Sequence variants of a minibinder against the toxin RelE

The target is the toxin RelE from Bacilli.

Target sequence: MKKYNFDVYEKENGEAPFLEYLDSLDVKSRAKILRAITIVEDFGVHSPPGYIDHLDDGIYELRVKFSSNIFRCLYFHFSNNKYIITHGFTKKTQKTPSREITKSKEYRKDYLERKGDKDEK

Starting binder sequence: GEERKRRLREAVADLTVILRLFQDKLALAQEAAAQSKARGDTKMMREDARGLRRYREIIGGNRAAIAENARLGAQ

All structures and outcomes here are computed rather than measured, with each mutation judged by how a structure prediction model scores the interface.

(1) The first round changes binder leucine 28 to asparagine in the starting design, which serves as the initial reference. Leu28, on the binder's first helix, only grazes Asn5 in a strand of the target. The mutation is predicted to improve binding greatly, and the variant becomes the reference. Asn28 forms a hydrogen bond with target Asn5, suggesting that a short amide suits this polar strand better than a hydrocarbon. Elsewhere, binder Asp24 gains a salt bridge to target Lys2 while approaching the like-charged Glu41, binder Met44 settles against target Lys115, and binder Tyr55 loses its hydrogen bond to target Asp7.

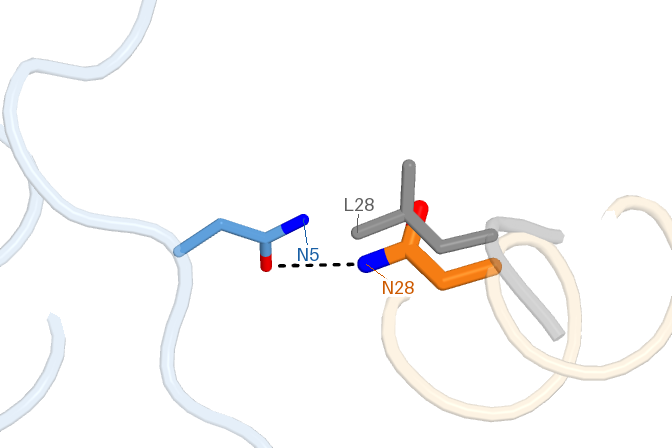
Leucine 28 to asparagine beside target Asn5, with the old side chain in gray, the new one in orange and the target in blue. These views use one predicted model apiece and draw its polar contacts as dashes; the text follows the consensus of the predictions, so the two can differ.

(2) Asparagine 62, on the binder's second helix, is changed to leucine. In the reference it has no lasting contact with the target. Predicted binding is greatly reduced, and Asn62 is kept. The model cannot place this variant reliably, and the contacts do not explain the loss, although an indirect effect on the binder's fold is possible.

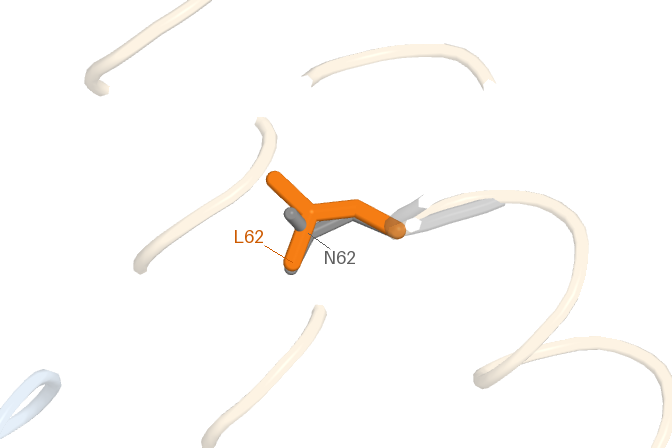
Asparagine 62 to leucine, overlaid on the reference pose, with no target residue near enough to draw.

(3) This round changes arginine 50 to leucine on the second helix. Arg50 lies along a target loop, donating a hydrogen bond to the backbone of Glu12 and resting against Gly14. The variant is far inferior by the score and is set aside. Leu50 only brushes those residues, and new packing between binder Ile58 and target Leu19 does not compensate. The loop backbone probably favors a long hydrogen bond donor, a role that leucine's side chain cannot fill.

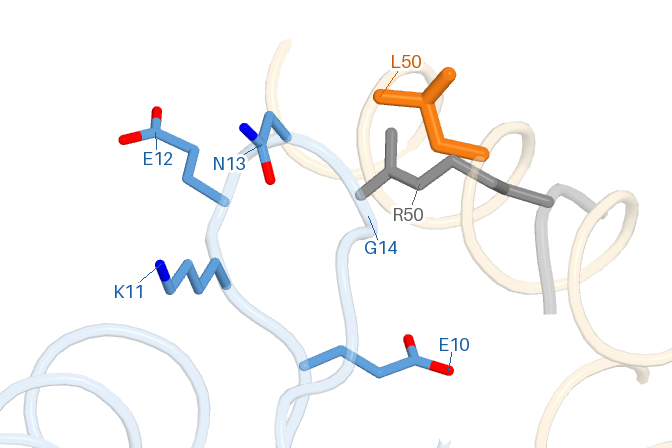
Arginine 50 to leucine beside the target loop from Glu10 to Gly14.

(4) The next mutation is glycine 51 to threonine. Lacking a side chain, Gly51 makes only marginal contact with Glu10 in the same target loop. The change is predicted to strengthen binding substantially, so the reference now carries both Asn28 and Thr51. The threonine forms a hydrogen bond with target Glu10, and the gain plausibly comes from placing a hydroxyl group within reach of that carboxylate.

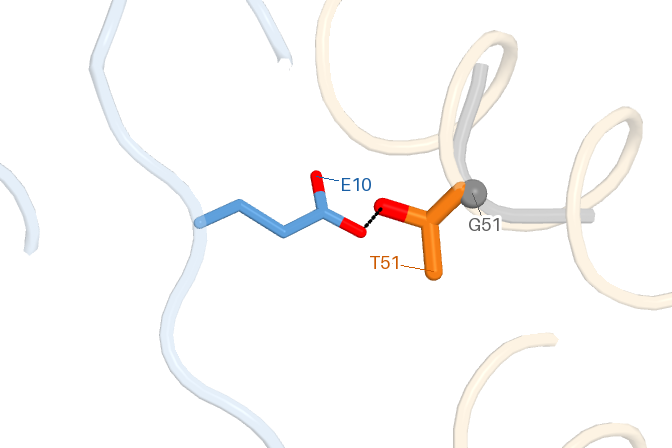
Glycine 51 to threonine, shown with target Glu10.

(5) At the same position, threonine 51 is changed to asparagine, replacing the side chain that hydrogen bonds to target Glu10. This is predicted to be highly damaging, and Thr51 stays. No dependable arrangement of the complex emerges. Because asparagine can also donate hydrogen bonds, polarity alone seems insufficient here, and the position of the donor group may matter.

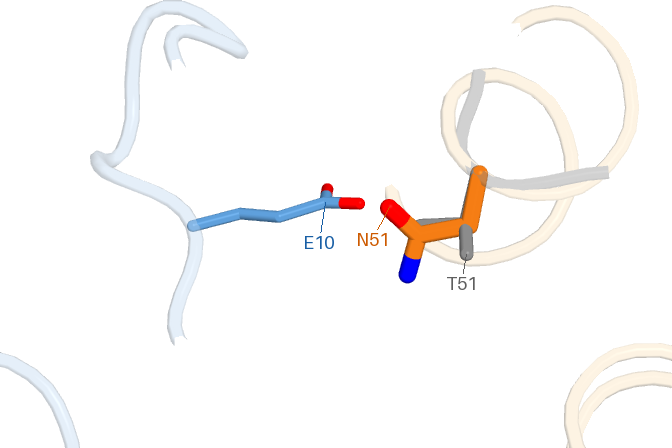
Threonine 51 to asparagine, superimposed on the reference pose near target Glu10.

(6) Two mutations are made together on the first helix, isoleucine 18 to tyrosine and lysine 25 to threonine. Ile18 sits against Arg30, Ala31 and Leu34 of a target helix. Lys25 forms a salt bridge with target Glu41 and hydrogen bonds with Asn5 and the Phe6 backbone, while lying near the like-charged Lys2. The pair is predicted to impair binding severely and is not carried forward. The binder's placement becomes uncertain. Tyrosine may be too bulky for the space between the helices, and threonine too short to replace lysine, but their effects cannot be separated.

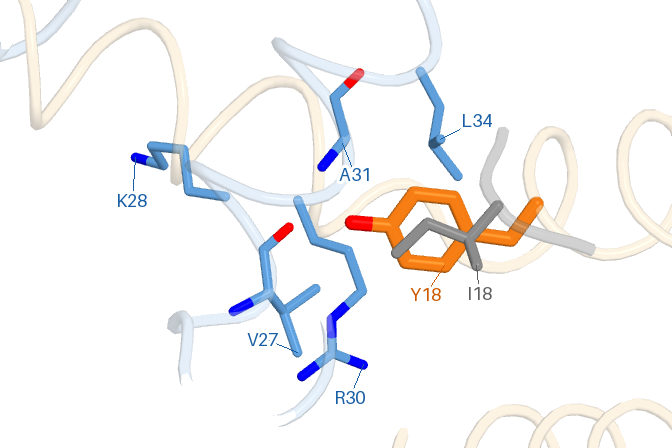
Isoleucine 18 to tyrosine, overlaid on the reference pose with target Val27, Lys28, Arg30, Ala31 and Leu34.

(7) Lysine 43 is changed to arginine on the second helix, where the lysine makes glancing contact with target Glu12. Predicted binding is essentially unchanged, and the reference retains Lys43. Arg43 lies against target Arg114 and hydrogen bonds to its backbone, but also brings positive charge close to Arg114 and Lys118. The added contact and the repulsion may roughly cancel.

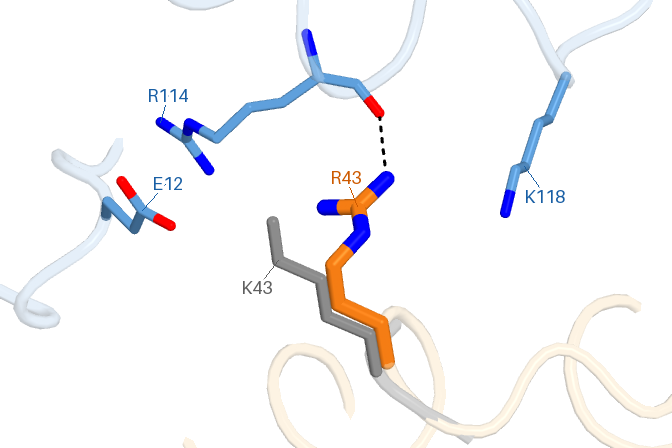
Lysine 43 to arginine, with target Glu12, Arg114 and Lys118.

(8) This round combines asparagine 28 to histidine with isoleucine 58 to serine. Asn28 hydrogen bonds to target Asn5, while Ile58, on the second helix, just reaches target Leu19. By the score the variant is markedly inferior, and both mutations are dropped. Its modelled position is too uncertain for contacts to be assigned. Histidine may fit the strand poorly, or serine may remove hydrophobic support within the binder, and either could account for the result.

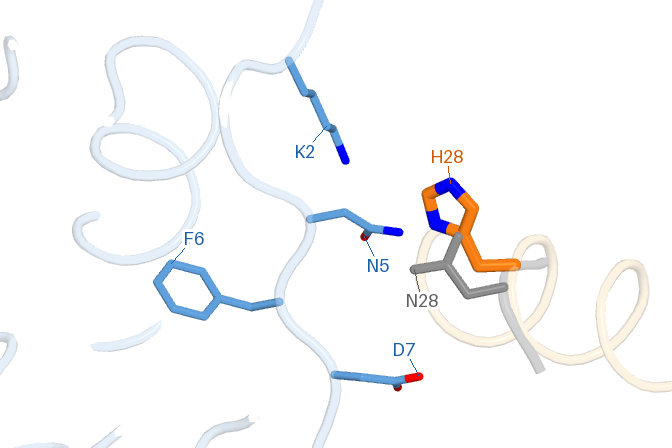
Asparagine 28 to histidine, with target Lys2, Asn5, Phe6 and Asp7.

(9) Isoleucine 18 is changed to aspartate, putting a charge where the binder meets target Arg30, Ala31 and Leu34. The mutation is predicted to weaken binding sharply, so Ile18 remains. The binder adopts a different pose, in which Asp18 contacts target Arg35 and forms a salt bridge with it. Burying a carboxylate at the original, largely nonpolar contact is probably costly. A salt bridge gained in a rearranged complex need not signal a better interface.

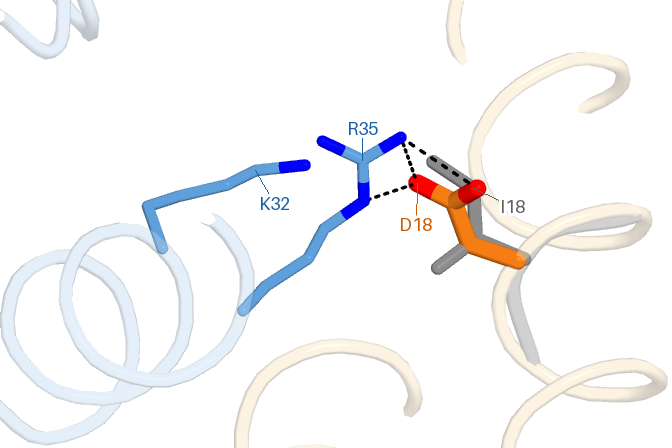
Isoleucine 18 to aspartate near target Lys32 and Arg35, with the reference binder overlaid on the variant's pose.

(10) The mutation here is aspartate 24 to tyrosine, on the first helix. Asp24 has mixed surroundings, pairing with target Lys2 while sitting close to the negative Glu41. Predicted binding is much reduced, and the reference stands. The model finds no convincing pose. Tyrosine would relieve the repulsion, but losing the salt bridge or accommodating a large ring presumably costs more.

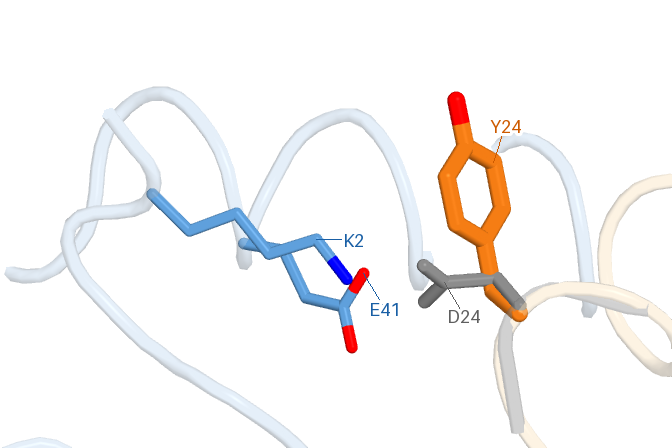
Aspartate 24 to tyrosine, placed on the reference pose with target Lys2 and Glu41.

(11) Valine 17 to glutamate is tested together with phenylalanine 22 to leucine, both on the first helix. Val17 leans on target Arg35, and Phe22 packs against target Leu19 and Leu34. The combination is predicted to be very damaging and is discarded. With no reliable model of the complex, there is no evidence that Glu17 pairs with the nearby arginine. Reduced hydrophobic packing is a reasonable explanation, although neither mutation is tested alone.

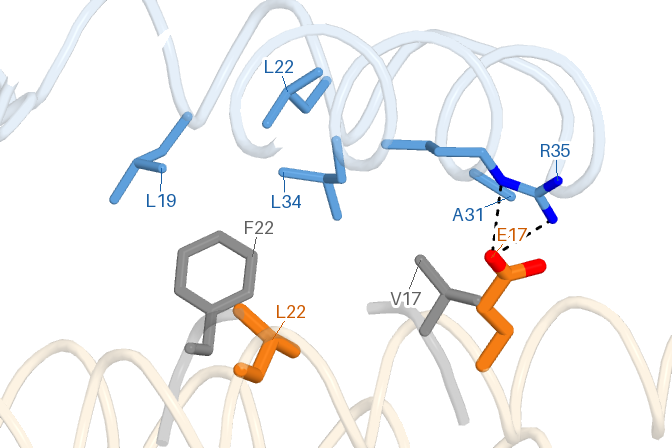
Valine 17 to glutamate and phenylalanine 22 to leucine, with target Leu19, Leu22, Ala31, Leu34 and Arg35.

(12) Asparagine 28, a hydrogen bond partner of target Asn5, is changed to tyrosine. This is predicted to impair binding strongly, and Asn28 is retained. Tyr28 rests against Asn5 without the hydrogen bond. Binder Phe22 also loses contact with target Leu34, and binder Asp24 is no longer close to target Lys2 or Glu41. Taken with the leucine and histidine variants, this suggests that the site favors a compact amide and that a large ring disturbs neighboring contacts.

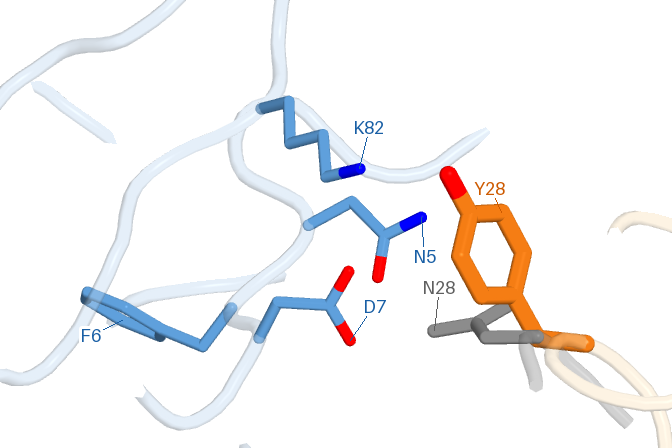
Asparagine 28 to tyrosine, with target Asn5, Phe6, Asp7 and Lys82.

(13) This round changes lysine 25 to arginine, preserving the charge of the residue that links target Asn5, the Phe6 backbone and Glu41. The variant is far inferior by the score, leaving Lys25 in place. Its binding mode is unresolved. Positive charge appears not to be enough, perhaps because lysine's small ammonium group fits among these partners in a way that the broad, flat guanidinium group cannot.

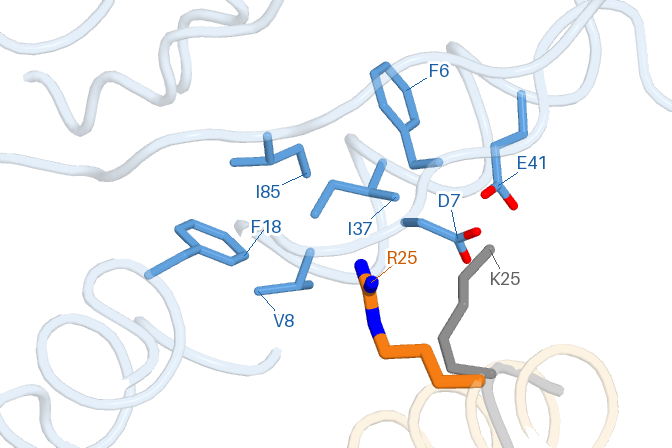
Lysine 25 to arginine, overlaid on the reference pose among target residues including Phe6, Val8, Ile37 and Glu41.

(14) Leucine 15 is changed to aspartate. On the first helix, Leu15 makes a hydrophobic contact with target Val27. Predicted binding is greatly reduced, and the mutation is not kept. The binder shifts to another pose, where Asp15 forms salt bridges with target Lys32 and Arg35. As at position 18, the likely cause is that aspartate cannot sustain nonpolar packing and is drawn toward basic residues instead.

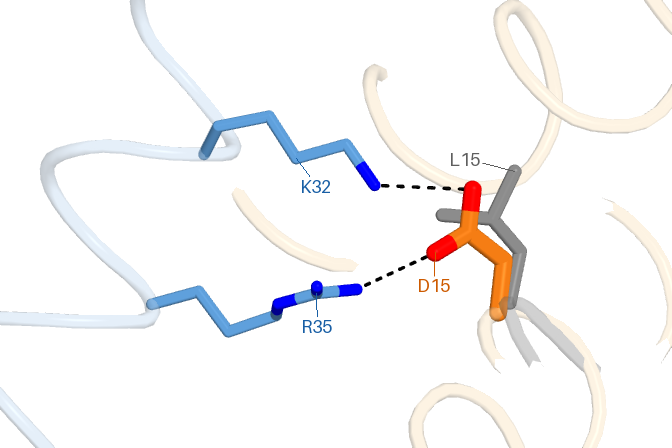
Leucine 15 to aspartate near target Lys32 and Arg35, with the reference binder superimposed on the variant's pose.

(15) Leucine 21 to phenylalanine is combined with glutamine 35 to arginine, both on the first helix. Leu21 lies against target Leu34, whereas Gln35 has no persistent partner on the target. The pair is predicted to improve binding clearly, though less than the gains in rounds 1 and 4, and both mutations enter the reference. Phe21 keeps the contact with target Leu34 and extends to Ile37, while binder Phe22 loses its own contact with Leu34. Binder Arg35 gains only a like-charged neighbor, target Lys82. Broader hydrophobic packing is a plausible explanation, but no variant isolates either mutation.

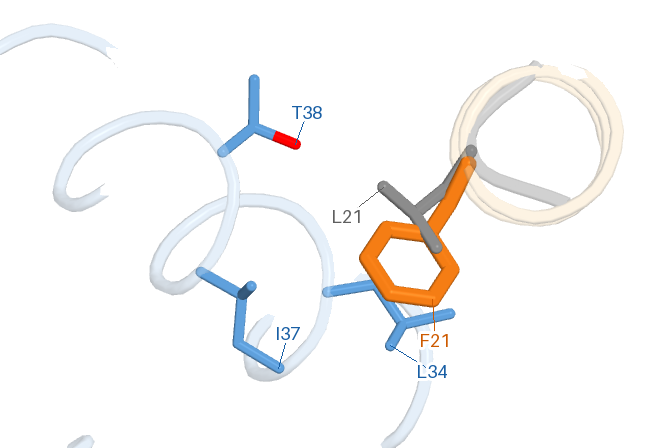
Leucine 21 to phenylalanine, with target Leu34, Ile37 and Thr38.

(16) Changing lysine 25 to glutamate reverses the charge at this position. In the current reference, Lys25 lies near target Lys2, bonds with Asn5, the Phe6 backbone and Glu41, and also packs against Phe6. The reversal is predicted to weaken binding severely and is rejected. No trustworthy pose is obtained. Glutamate might attract target Lys2, but it would repel Glu41 and cannot donate lysine's hydrogen bonds. Along with the arginine and threonine variants, this points to a specific preference for lysine.

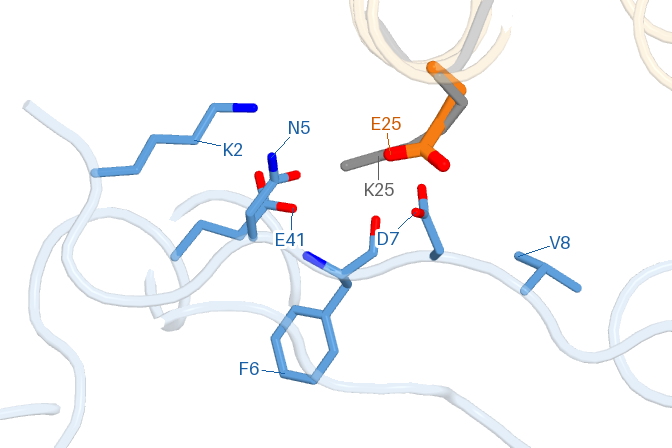
Lysine 25 to glutamate, overlaid on the reference pose with target Lys2, Asn5 through Val8, and Glu41.

(17) Arginine 39 is changed to valine at the end of the first helix, where the arginine touches the target's terminal residue, Lys121. The mutation is predicted to be tolerated, with no clear gain or loss, and the reference keeps Arg39. Val39 has no stable contact with the target, which suggests that the interaction with the chain end contributes little.

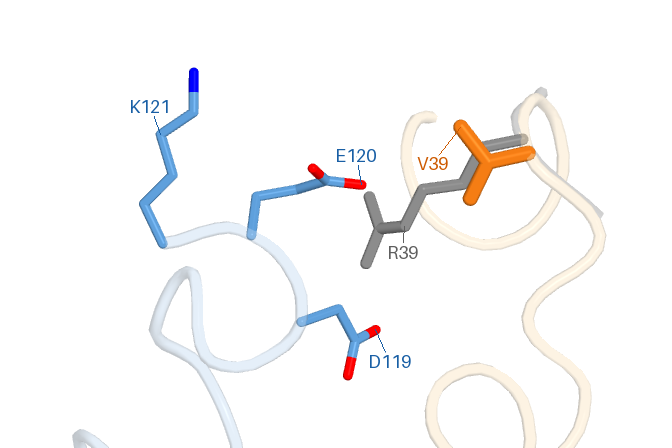
Arginine 39 to valine, with target Asp119, Glu120 and Lys121.

(18) Threonine 51 is changed to arginine. In the reference, Thr51 both hydrogen bonds to target Glu10 and packs against it. Predicted binding is about the same, and Thr51 is retained. Arg51 preserves the packing and forms a salt bridge with Glu10. Since arginine is accepted where the smaller asparagine was not, albeit in an earlier reference, the ability to engage Glu10 with suitable geometry seems more important than size.

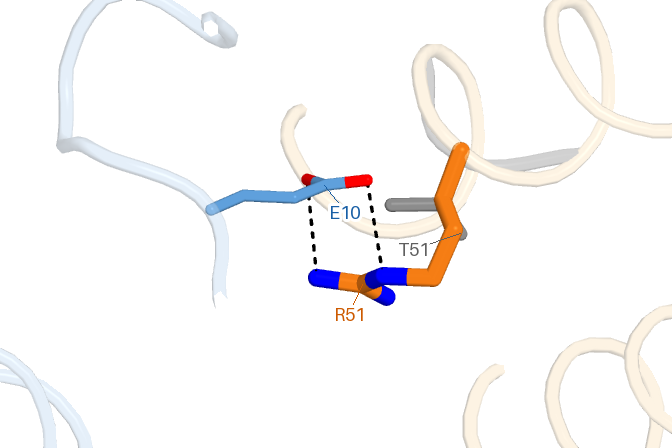
Threonine 51 to arginine, shown with target Glu10.

The highest-ranked design is the reference from round 15, which carries leucine 21 to phenylalanine, leucine 28 to asparagine, glutamine 35 to arginine and glycine 51 to threonine. It is far superior to the starting design by the score, and its interface is modelled with confidence.

Final binder sequence: GEERKRRLREAVADLTVILRFFQDKLANAQEAAARSKARGDTKMMREDARTLRRYREIIGGNRAAIAENARLGAQ

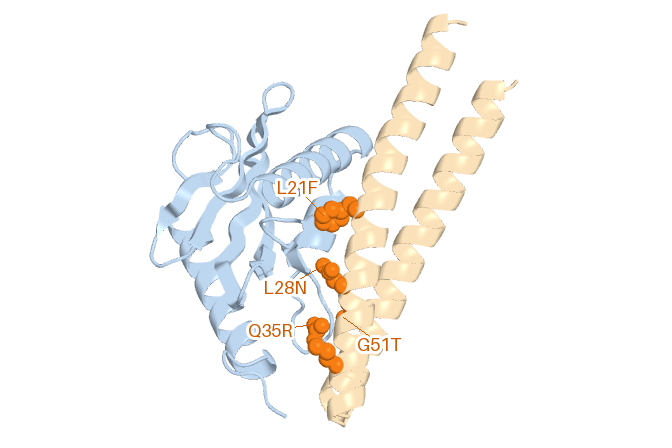
The final complex, with the target in pale blue, the binder in pale orange and side chains that differ from the start as orange spheres.

The predictions favor a binder whose first helix presents a hydrophobic face to the target's helices. Binder Leu15, Val17 and Ile18 cover the stretch from target Val27 to Arg35, while Phe21 meets target Leu34 and Ile37, and Phe22 meets target Leu19. Acidic residues are best kept off this face, despite the basic target residues nearby. Beside it, binder Glu10 and Asp14 form salt bridges with target Lys28, although neither position is varied.

The polar contacts appear to need particular shapes. The predictions favor lysine at position 25 for target Asn5, Phe6 and Glu41, aspartate at 24 for target Lys2, and asparagine at 28 for target Asn5 and Asp7. On the second helix, they favor arginine at 50 for the loop backbone and threonine or arginine at 51 for target Glu10, which also pairs with binder Arg54. Binder positions 39 and 43 accept the substitutions tried. Changes to avoid include tyrosine at 24 or 28, asparagine at 51, leucine at 50 or at the noncontacting position 62, and even a charge-preserving replacement of Lys25.